Client: My target is a GIY-YIG nuclease family protein from a Dehalococcoidia bacterium. Its site combines helices and strands, with both hydrophobic and charged side chains.

The target sequence is: MAINKPWLRFTRENVEKAPDCQGIYEICSLTPEGKRLWRLGKVHNLRQRLITRLTDPPPPENCYFRYFEAGLSHDIDVLAGALFDSYTRPAREAWEEENKP

The starting binder, where every substitution is made, is: SRYSPEELARRLKRASAGNPEALREFRRRLERSQNEAFAFAFRNSSEDQFELSVEIALEVAENREKRRRLIEALRRAA

Structure prediction before any mutation:
């Protein structure tokens, strides 16, 4: 499941607008080859984690982020897993084919 | 910008210090199937462990030699 929200520039101004609640987030870096996932997280406090990621670890140039505020009916483990899966499934499946006995 | 497979293994070991059995289970699953390993990790991880698991998957998804190095490093760490 993708986060269905516009990408925001990864700046302190935009990060400080994030809610102080649980959710999932993604941060991408815009490179000459396209956008590349830099960080994907599940957290109990979106704002606190995103503020931390502004400096630790230092982000690459040209980062953008978005997040999904998860309500009590949501399972952030499931949401995070689905988002991770959308990024990585083809490469993971190729790896498993290569490593079959 | 990215950590080496050996550094990723060390960081995951530190994040799992309170539960070394979980780290050993993750390694065993990863040797068999990435899907099984990350399904285990996603439901049984702290916020920091989850982020490290994402970084690990990104490294193995893009580089076969890095995959081999990571599996070996996790064996030594576990």
């Amino acid at each position: 499941m993708a986060i269905n929200k516009p990408w925001l520039r990864f700046t302190r101004e935009n990060v400080e607008k994030a809610p102080d609640c649980q959710g999932i987030y993604e941060i991408c870096s815009l490179t000459p080859e396209g956008k590349r996932l830099w960080r994907l997280g599940k957290v109990h406090n979106l704002r606190q984690r995103l503020i931390t990621r502004l400096t630790d670890p230092p982000p690459p140039e040209n980062c953008y982020f978005r997040y999904f505020e998860a309500g009590l009916s949501h399972d952030i483990d499931v949401l995070a897993g689905a988002l991770f899966d959308s990024y990585t499934r083809p490469a993971r499946e190729a790896w498993e084919e290569e490593n079959k006995p | 910008s990215r950590y080496s497979p050996e550094e990723l293994a060390r960081r995951l070991k530190r994040a799992s210090a309170g539960n070394p059995e979980a780290l050993r289970e993750f390694r065993r699953r990863l040797e068999r199937s990435q899907n099984e390993a990350f399904a285990f990790a996603f439901r049984n991880s702290s916020e920091d462990q989850f982020e490290l698991s994402v970084e690990i998957a990104l490294e193995v998804a893009e580089n076969r030699e890095k995959r081999r190095r990571l599996i070996e490093a996790l064996r030594r760490a576990a």

Consultant: All structures and binding effects here come from computed predictions, not measurements.

Client: Can you tell me whether tyrosine 3 to phenylalanine, with glutamate 47 to alanine, damages the interface?

Consultant: Yes, predicted binding suffers, and no reliable pose emerges. The binder's Tyr3 only grazes the target, whereas its Glu47, in helix 4, hydrogen-bonds to the target's His44 and forms a salt bridge with Arg49. Alanine can do neither, making it the likelier cause, though the substitutions come together. The starting binder remains the working design.

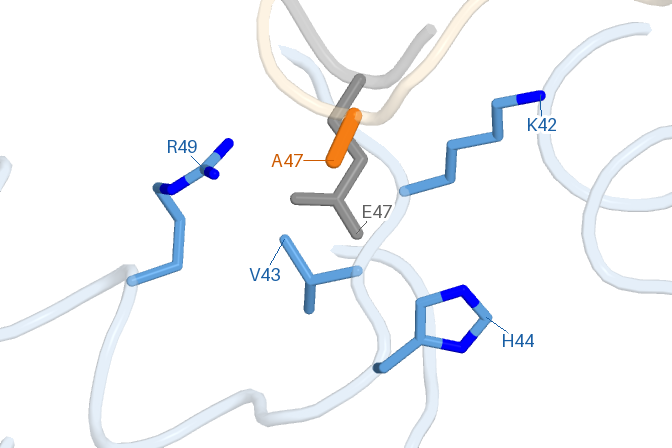
Glutamate 47 to alanine, with the old side chain gray, the new one orange, and target residues including His44 and Arg49 blue. Here and below, any dashes link polar atoms that lie close in one sampled model; some don't hold up in repeat predictions, and the text doesn't count them.

Client: Can tyrosine 3 to arginine, with glutamine 34 to proline, be regarded as beneficial?

Consultant: Yes, the pair is predicted to help, and both enter the working design. Arg3 makes little contact. In helix 3, Gln34 lies against the target's Arg92 and Trp95, with a backbone hydrogen bond to Glu96. Proline loses that bond but rests on Trp95 and Glu96, and the binder's Leu30 also reaches Trp95. Packing may explain the gain, but neither substitution is isolated.

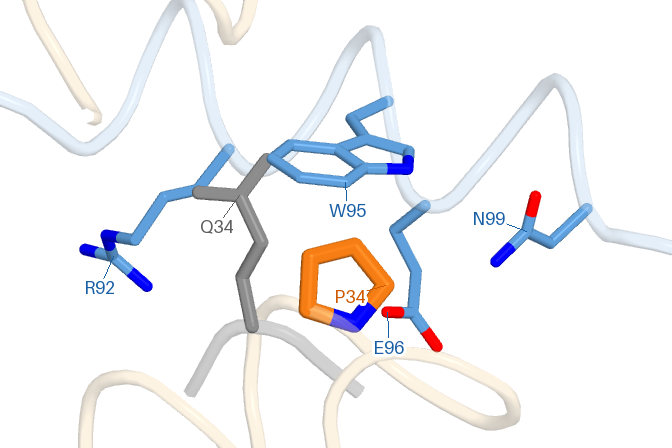
Glutamine 34 to proline, near the target's Arg92, Trp95 and Glu96.

Client: True or false: glutamate 47 to methionine, with leucine 58 to arginine, weakens the binder.

Consultant: True, predicted binding is far weaker, with no dependable pose, so both are dropped. Methionine cannot pair with the target's Arg49 as glutamate does, and arginine brings charge to a helix 4 position that touches the target's hydrophobic Leu37. Either could be responsible.

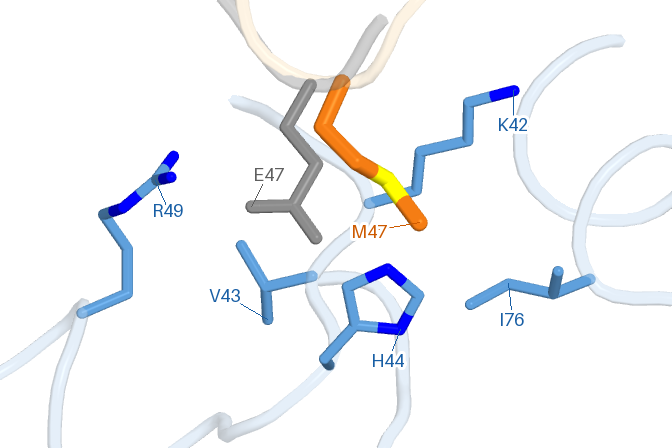
Glutamate 47 to methionine, near the target's Val43, His44 and Arg49.

Client: Would glutamate 47 to glutamine be preferred over the working design?

Consultant: No, the working design is predicted to bind better and stays. Glutamine keeps the packing on the target's Val43 and His44 and the hydrogen bond to the His44 backbone, but loses the Arg49 salt bridge. With shape nearly unchanged, this suggests that the negative charge matters.

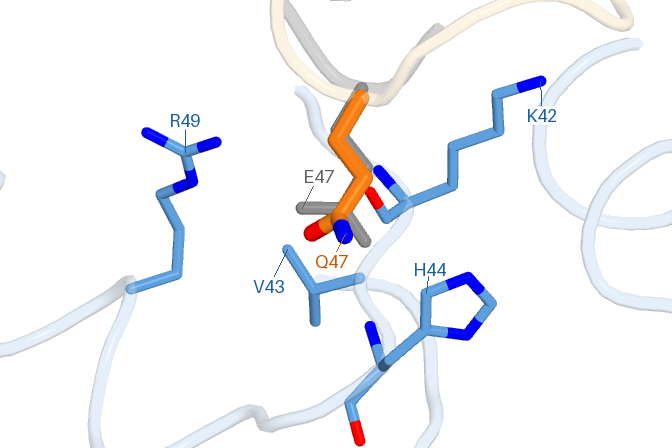
Glutamate 47 to glutamine, beside the target's Val43, His44 and Arg49.

Client: Does arginine 2 to glutamate compromise recognition of the target?

Consultant: No, predicted recognition is essentially unaffected, and Arg2 stays. Neither side chain makes lasting target contact from this terminal loop, which may be why reversing the charge matters so little.

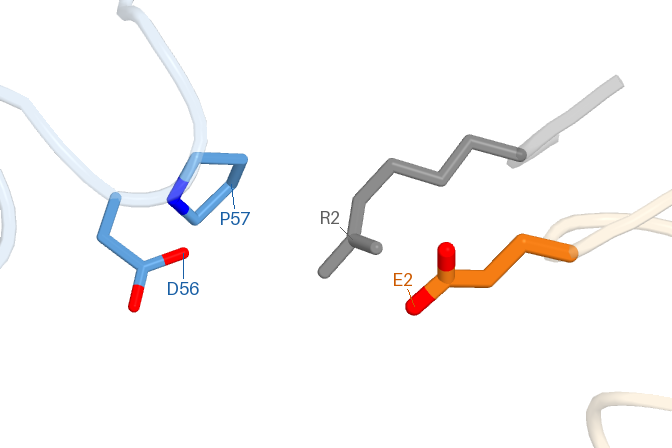
Arginine 2 to glutamate, with the target's Asp56 and Pro57.

Client: Does proline 34 to isoleucine damage the interface?

Consultant: No, binding likely holds in the prediction, and Pro34 stays. Isoleucine still covers the target's Trp95, touches Arg92 and restores the backbone hydrogen bond to Glu96, while the binder's Leu30 leaves Trp95. These changes may cancel out.

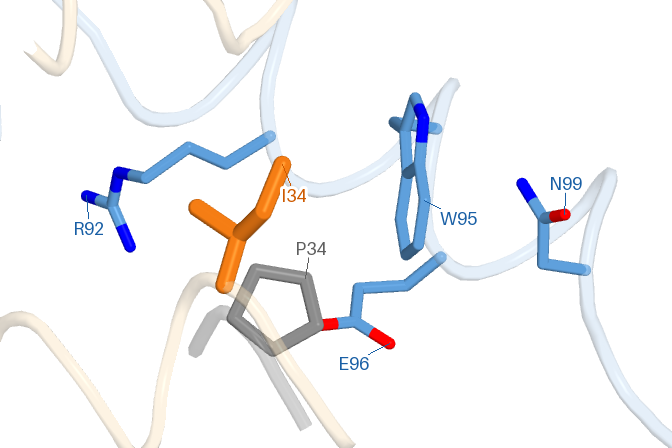
Proline 34 to isoleucine, near the target's Arg92, Trp95 and Glu96.

Client: Is aspartate 48 to glutamate beneficial?

Consultant: Yes, predicted binding improves, and Glu48 joins the working design. Yet Asp48, in helix 4, forms a salt bridge with the target's Arg49, while glutamate has no stable partner. The contacts do not explain the gain, although glutamate generally suits helices better.

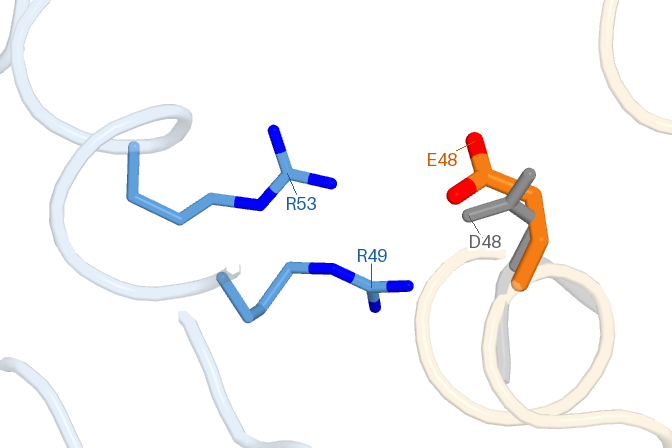
Aspartate 48 to glutamate, with the target's Arg49 and Arg53.

Client: True or false: glutamate 51 to arginine makes a weaker binder.

Consultant: True, it is predicted to be much weaker, with no convincing pose, so Glu51 stays. From helix 4, this glutamate hydrogen-bonds to the target's Tyr25 and forms salt bridges with Arg49 and Arg53. Arginine presumably turns that attraction into repulsion.

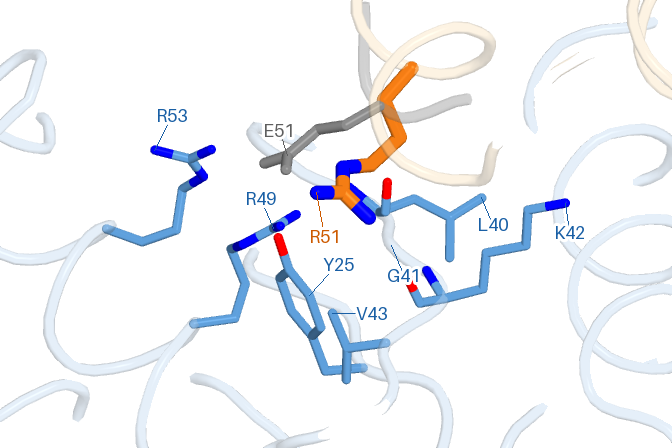
Glutamate 51 to arginine, laid onto the earlier pose, with the target's Tyr25, Arg49 and Arg53.

Client: Would arginine 11 to asparagine be preferred over the working design?

Consultant: No, the prediction favors keeping Arg11. Neither residue holds a target contact from helix 1, yet the pose shifts and the binder's Asn35 loses its hydrogen bond to the target's Arg92. The effect seems indirect, and its cause is unclear.

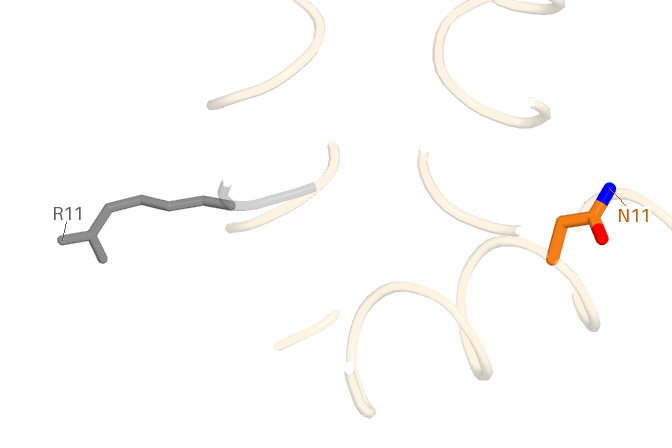
Arginine 11 to asparagine, with the old binder laid onto the new pose and no target residue close enough to draw.

Client: Does arginine 32 to leucine compromise recognition?

Consultant: No, modelled recognition hardly changes, and Arg32 is kept. Both side chains merely brush the target's Asn99 from helix 2, so their chemistry probably counts for little.

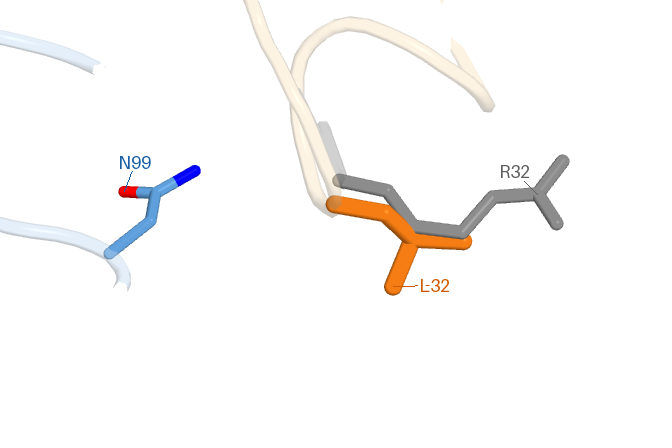
Arginine 32 to leucine, beside the target's Asn99.

Client: Does phenylalanine 42 to leucine, with leucine 58 to methionine, damage the interface?

Consultant: No, the pair is expected to benefit binding, and both are carried forward. In helix 3, Phe42 sits against the target's Gly81, whereas leucine meets Phe84. Met58 touches the target's Leu37 and Thr88, as Leu58 does. The hydrophobic fit may improve, but neither substitution can be credited alone.

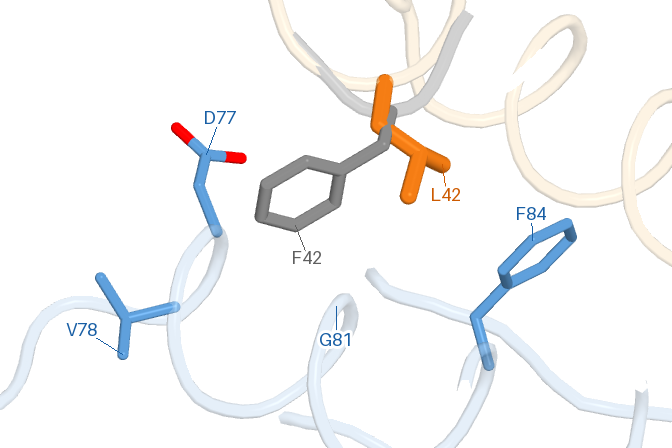
Phenylalanine 42 to leucine, near the target's Gly81 and Phe84.

Client: Can asparagine 35 to glutamine be regarded as beneficial?

Consultant: No, it is predicted to be highly detrimental, so Asn35 stays. From helix 3, asparagine hydrogen-bonds to the target's Arg92 and Glu93, and through its backbone to Glu96. Glutamine only leans on Arg92, and the pose shifts. The extra methylene probably puts the amide out of register.

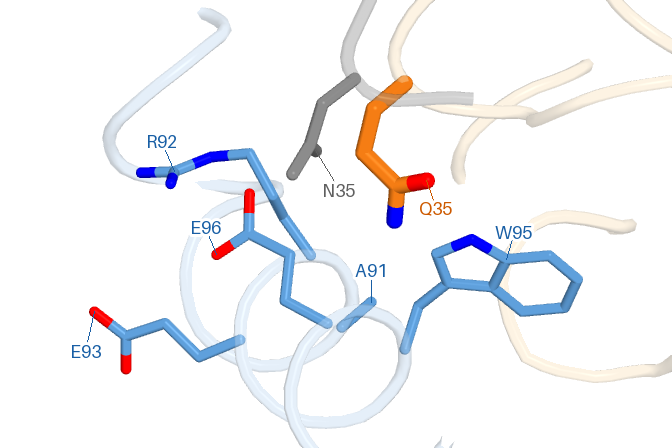
Asparagine 35 to glutamine, near the target's Arg92, Glu93 and Glu96.

Client: True or false: methionine 58 to isoleucine weakens binding.

Consultant: True, predicted binding falls sharply, and Met58 remains. Isoleucine keeps the target's Leu37 but loses Thr88, while the binder's Phe38 and Ala61 lose Trp95. Leucine and methionine both reach Thr88, so branching next to the backbone may fit poorly here.

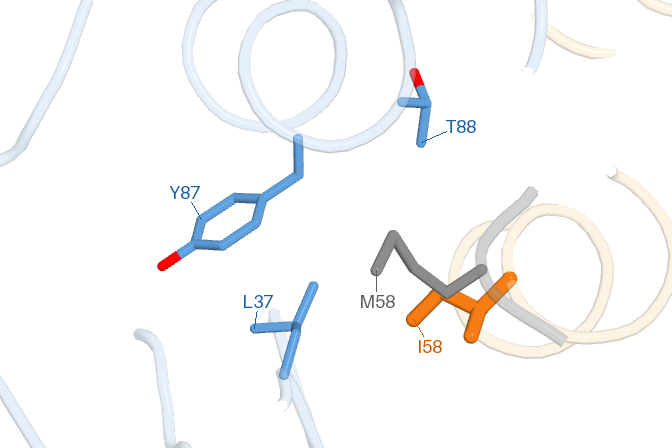
Methionine 58 to isoleucine, near the target's Leu37 and Thr88.

Client: Would alanine 61 to tyrosine be preferred over the working design?

Consultant: Yes, it is predicted to bind better and is adopted. Ala61, in helix 4, touches the target's Ala91 and Trp95; tyrosine lies against Ala91 and Arg92. The pose shifts, costing some contacts with the target's Trp95 and Glu96, but the binder's Asn35 engages Arg92 further. The ring plausibly covers surface that alanine cannot.

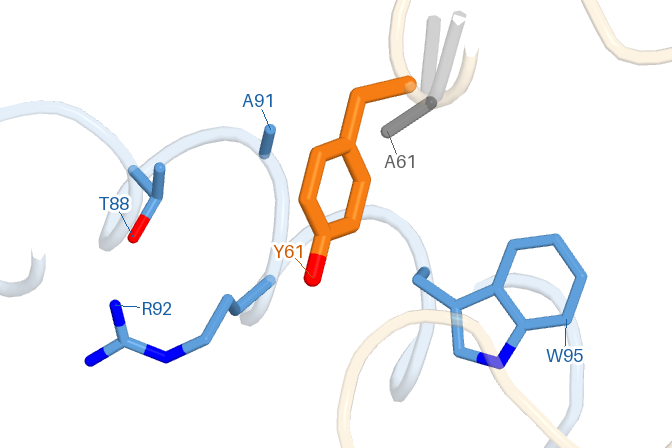
Alanine 61 to tyrosine, near the target's Ala91, Arg92 and Trp95.

Client: Does glutamate 55 to proline compromise recognition?

Consultant: No, predicted recognition improves, and Pro55 enters the working design. Glutamate's salt bridge to the target's Arg39 disappears, and proline makes no regular contact. However, the binder's Ser53 now meets the target's Phe84, and its Val54 gains Leu37 and Tyr87. Proline usually disrupts helices, but here it may reshape helix 4 to fit the hydrophobic surface.

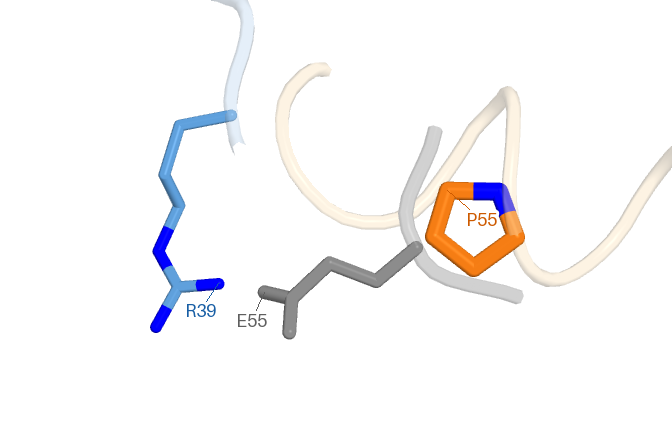
Glutamate 55 to proline, beside the target's Arg39.

Client: Does arginine 2 to glutamate, with glutamate 51 to aspartate, damage the interface?

Consultant: Yes, predicted binding suffers, and neither is kept. Position 2 still lacks steady contact. Asp51 retains the salt bridges to the target's Arg49 and Arg53, but the binder's Val54 loses the target's Phe84, Tyr87 and Thr88. Since Glu2 alone is neutral in an earlier design, I suspect the shorter aspartate pulls the helix out of place.

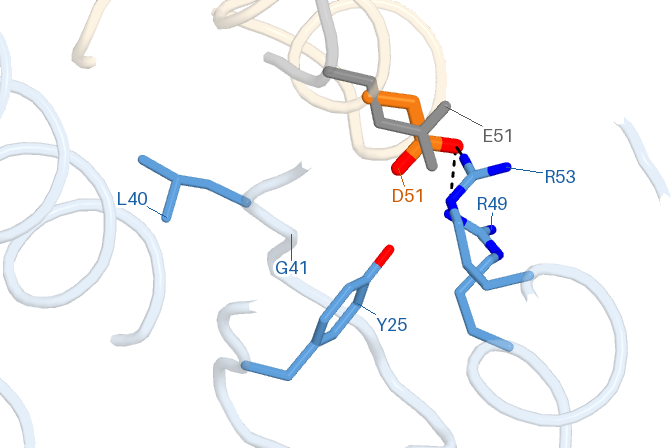
Glutamate 51 to aspartate, near the target's Arg49 and Arg53.

Client: Which design is best overall?

Consultant: The one carrying Arg3, Pro34, Leu42, Glu48, Pro55, Met58 and Tyr61. It has a confidently modelled interface and is predicted to bind far better than the start.

Its sequence is: SRRSPEELARRLKRASAGNPEALREFRRRLERSPNEAFAFALRNSSEEQFELSVPIAMEVYENREKRRRLIEALRRAA

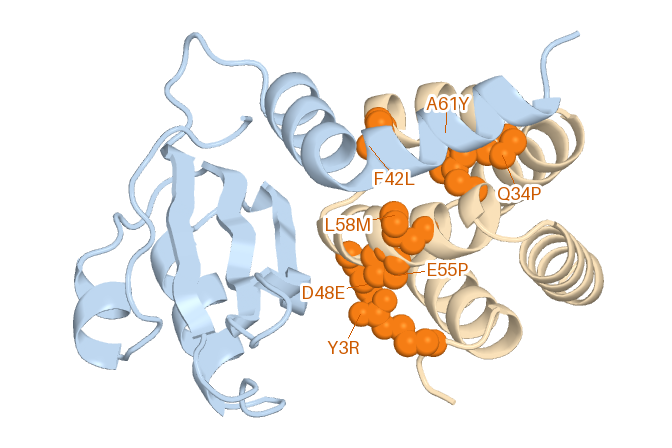
The final complex, with the target pale blue, the binder pale orange and side chains that differ from the start as orange spheres.

Client: What does this target want from a binder?

Consultant: The predictions favor a hydrophobic center with polar anchors on either side. The binder's Phe38, Leu42, Phe50, Val54 and Ala57 gather around the target's Phe84, while its Pro34, Met58 and Tyr61 cover the stretch from the target's Thr88 to Trp95. On one side, the binder's glutamates 47 and 51 face the target's Arg49, with Glu51 also reaching Arg53. On the other, the binder's short Asn35 amide sits by the target's Arg92 and Glu96.

In the binder, the predictions argue against removing the charge at 47, reversing it or probably shortening the side chain at 51, lengthening Asn35, or placing isoleucine at 58. Salt bridges from 48 and 55 appear dispensable, and proline at 55 is favored, apparently for the packing its neighbors gain.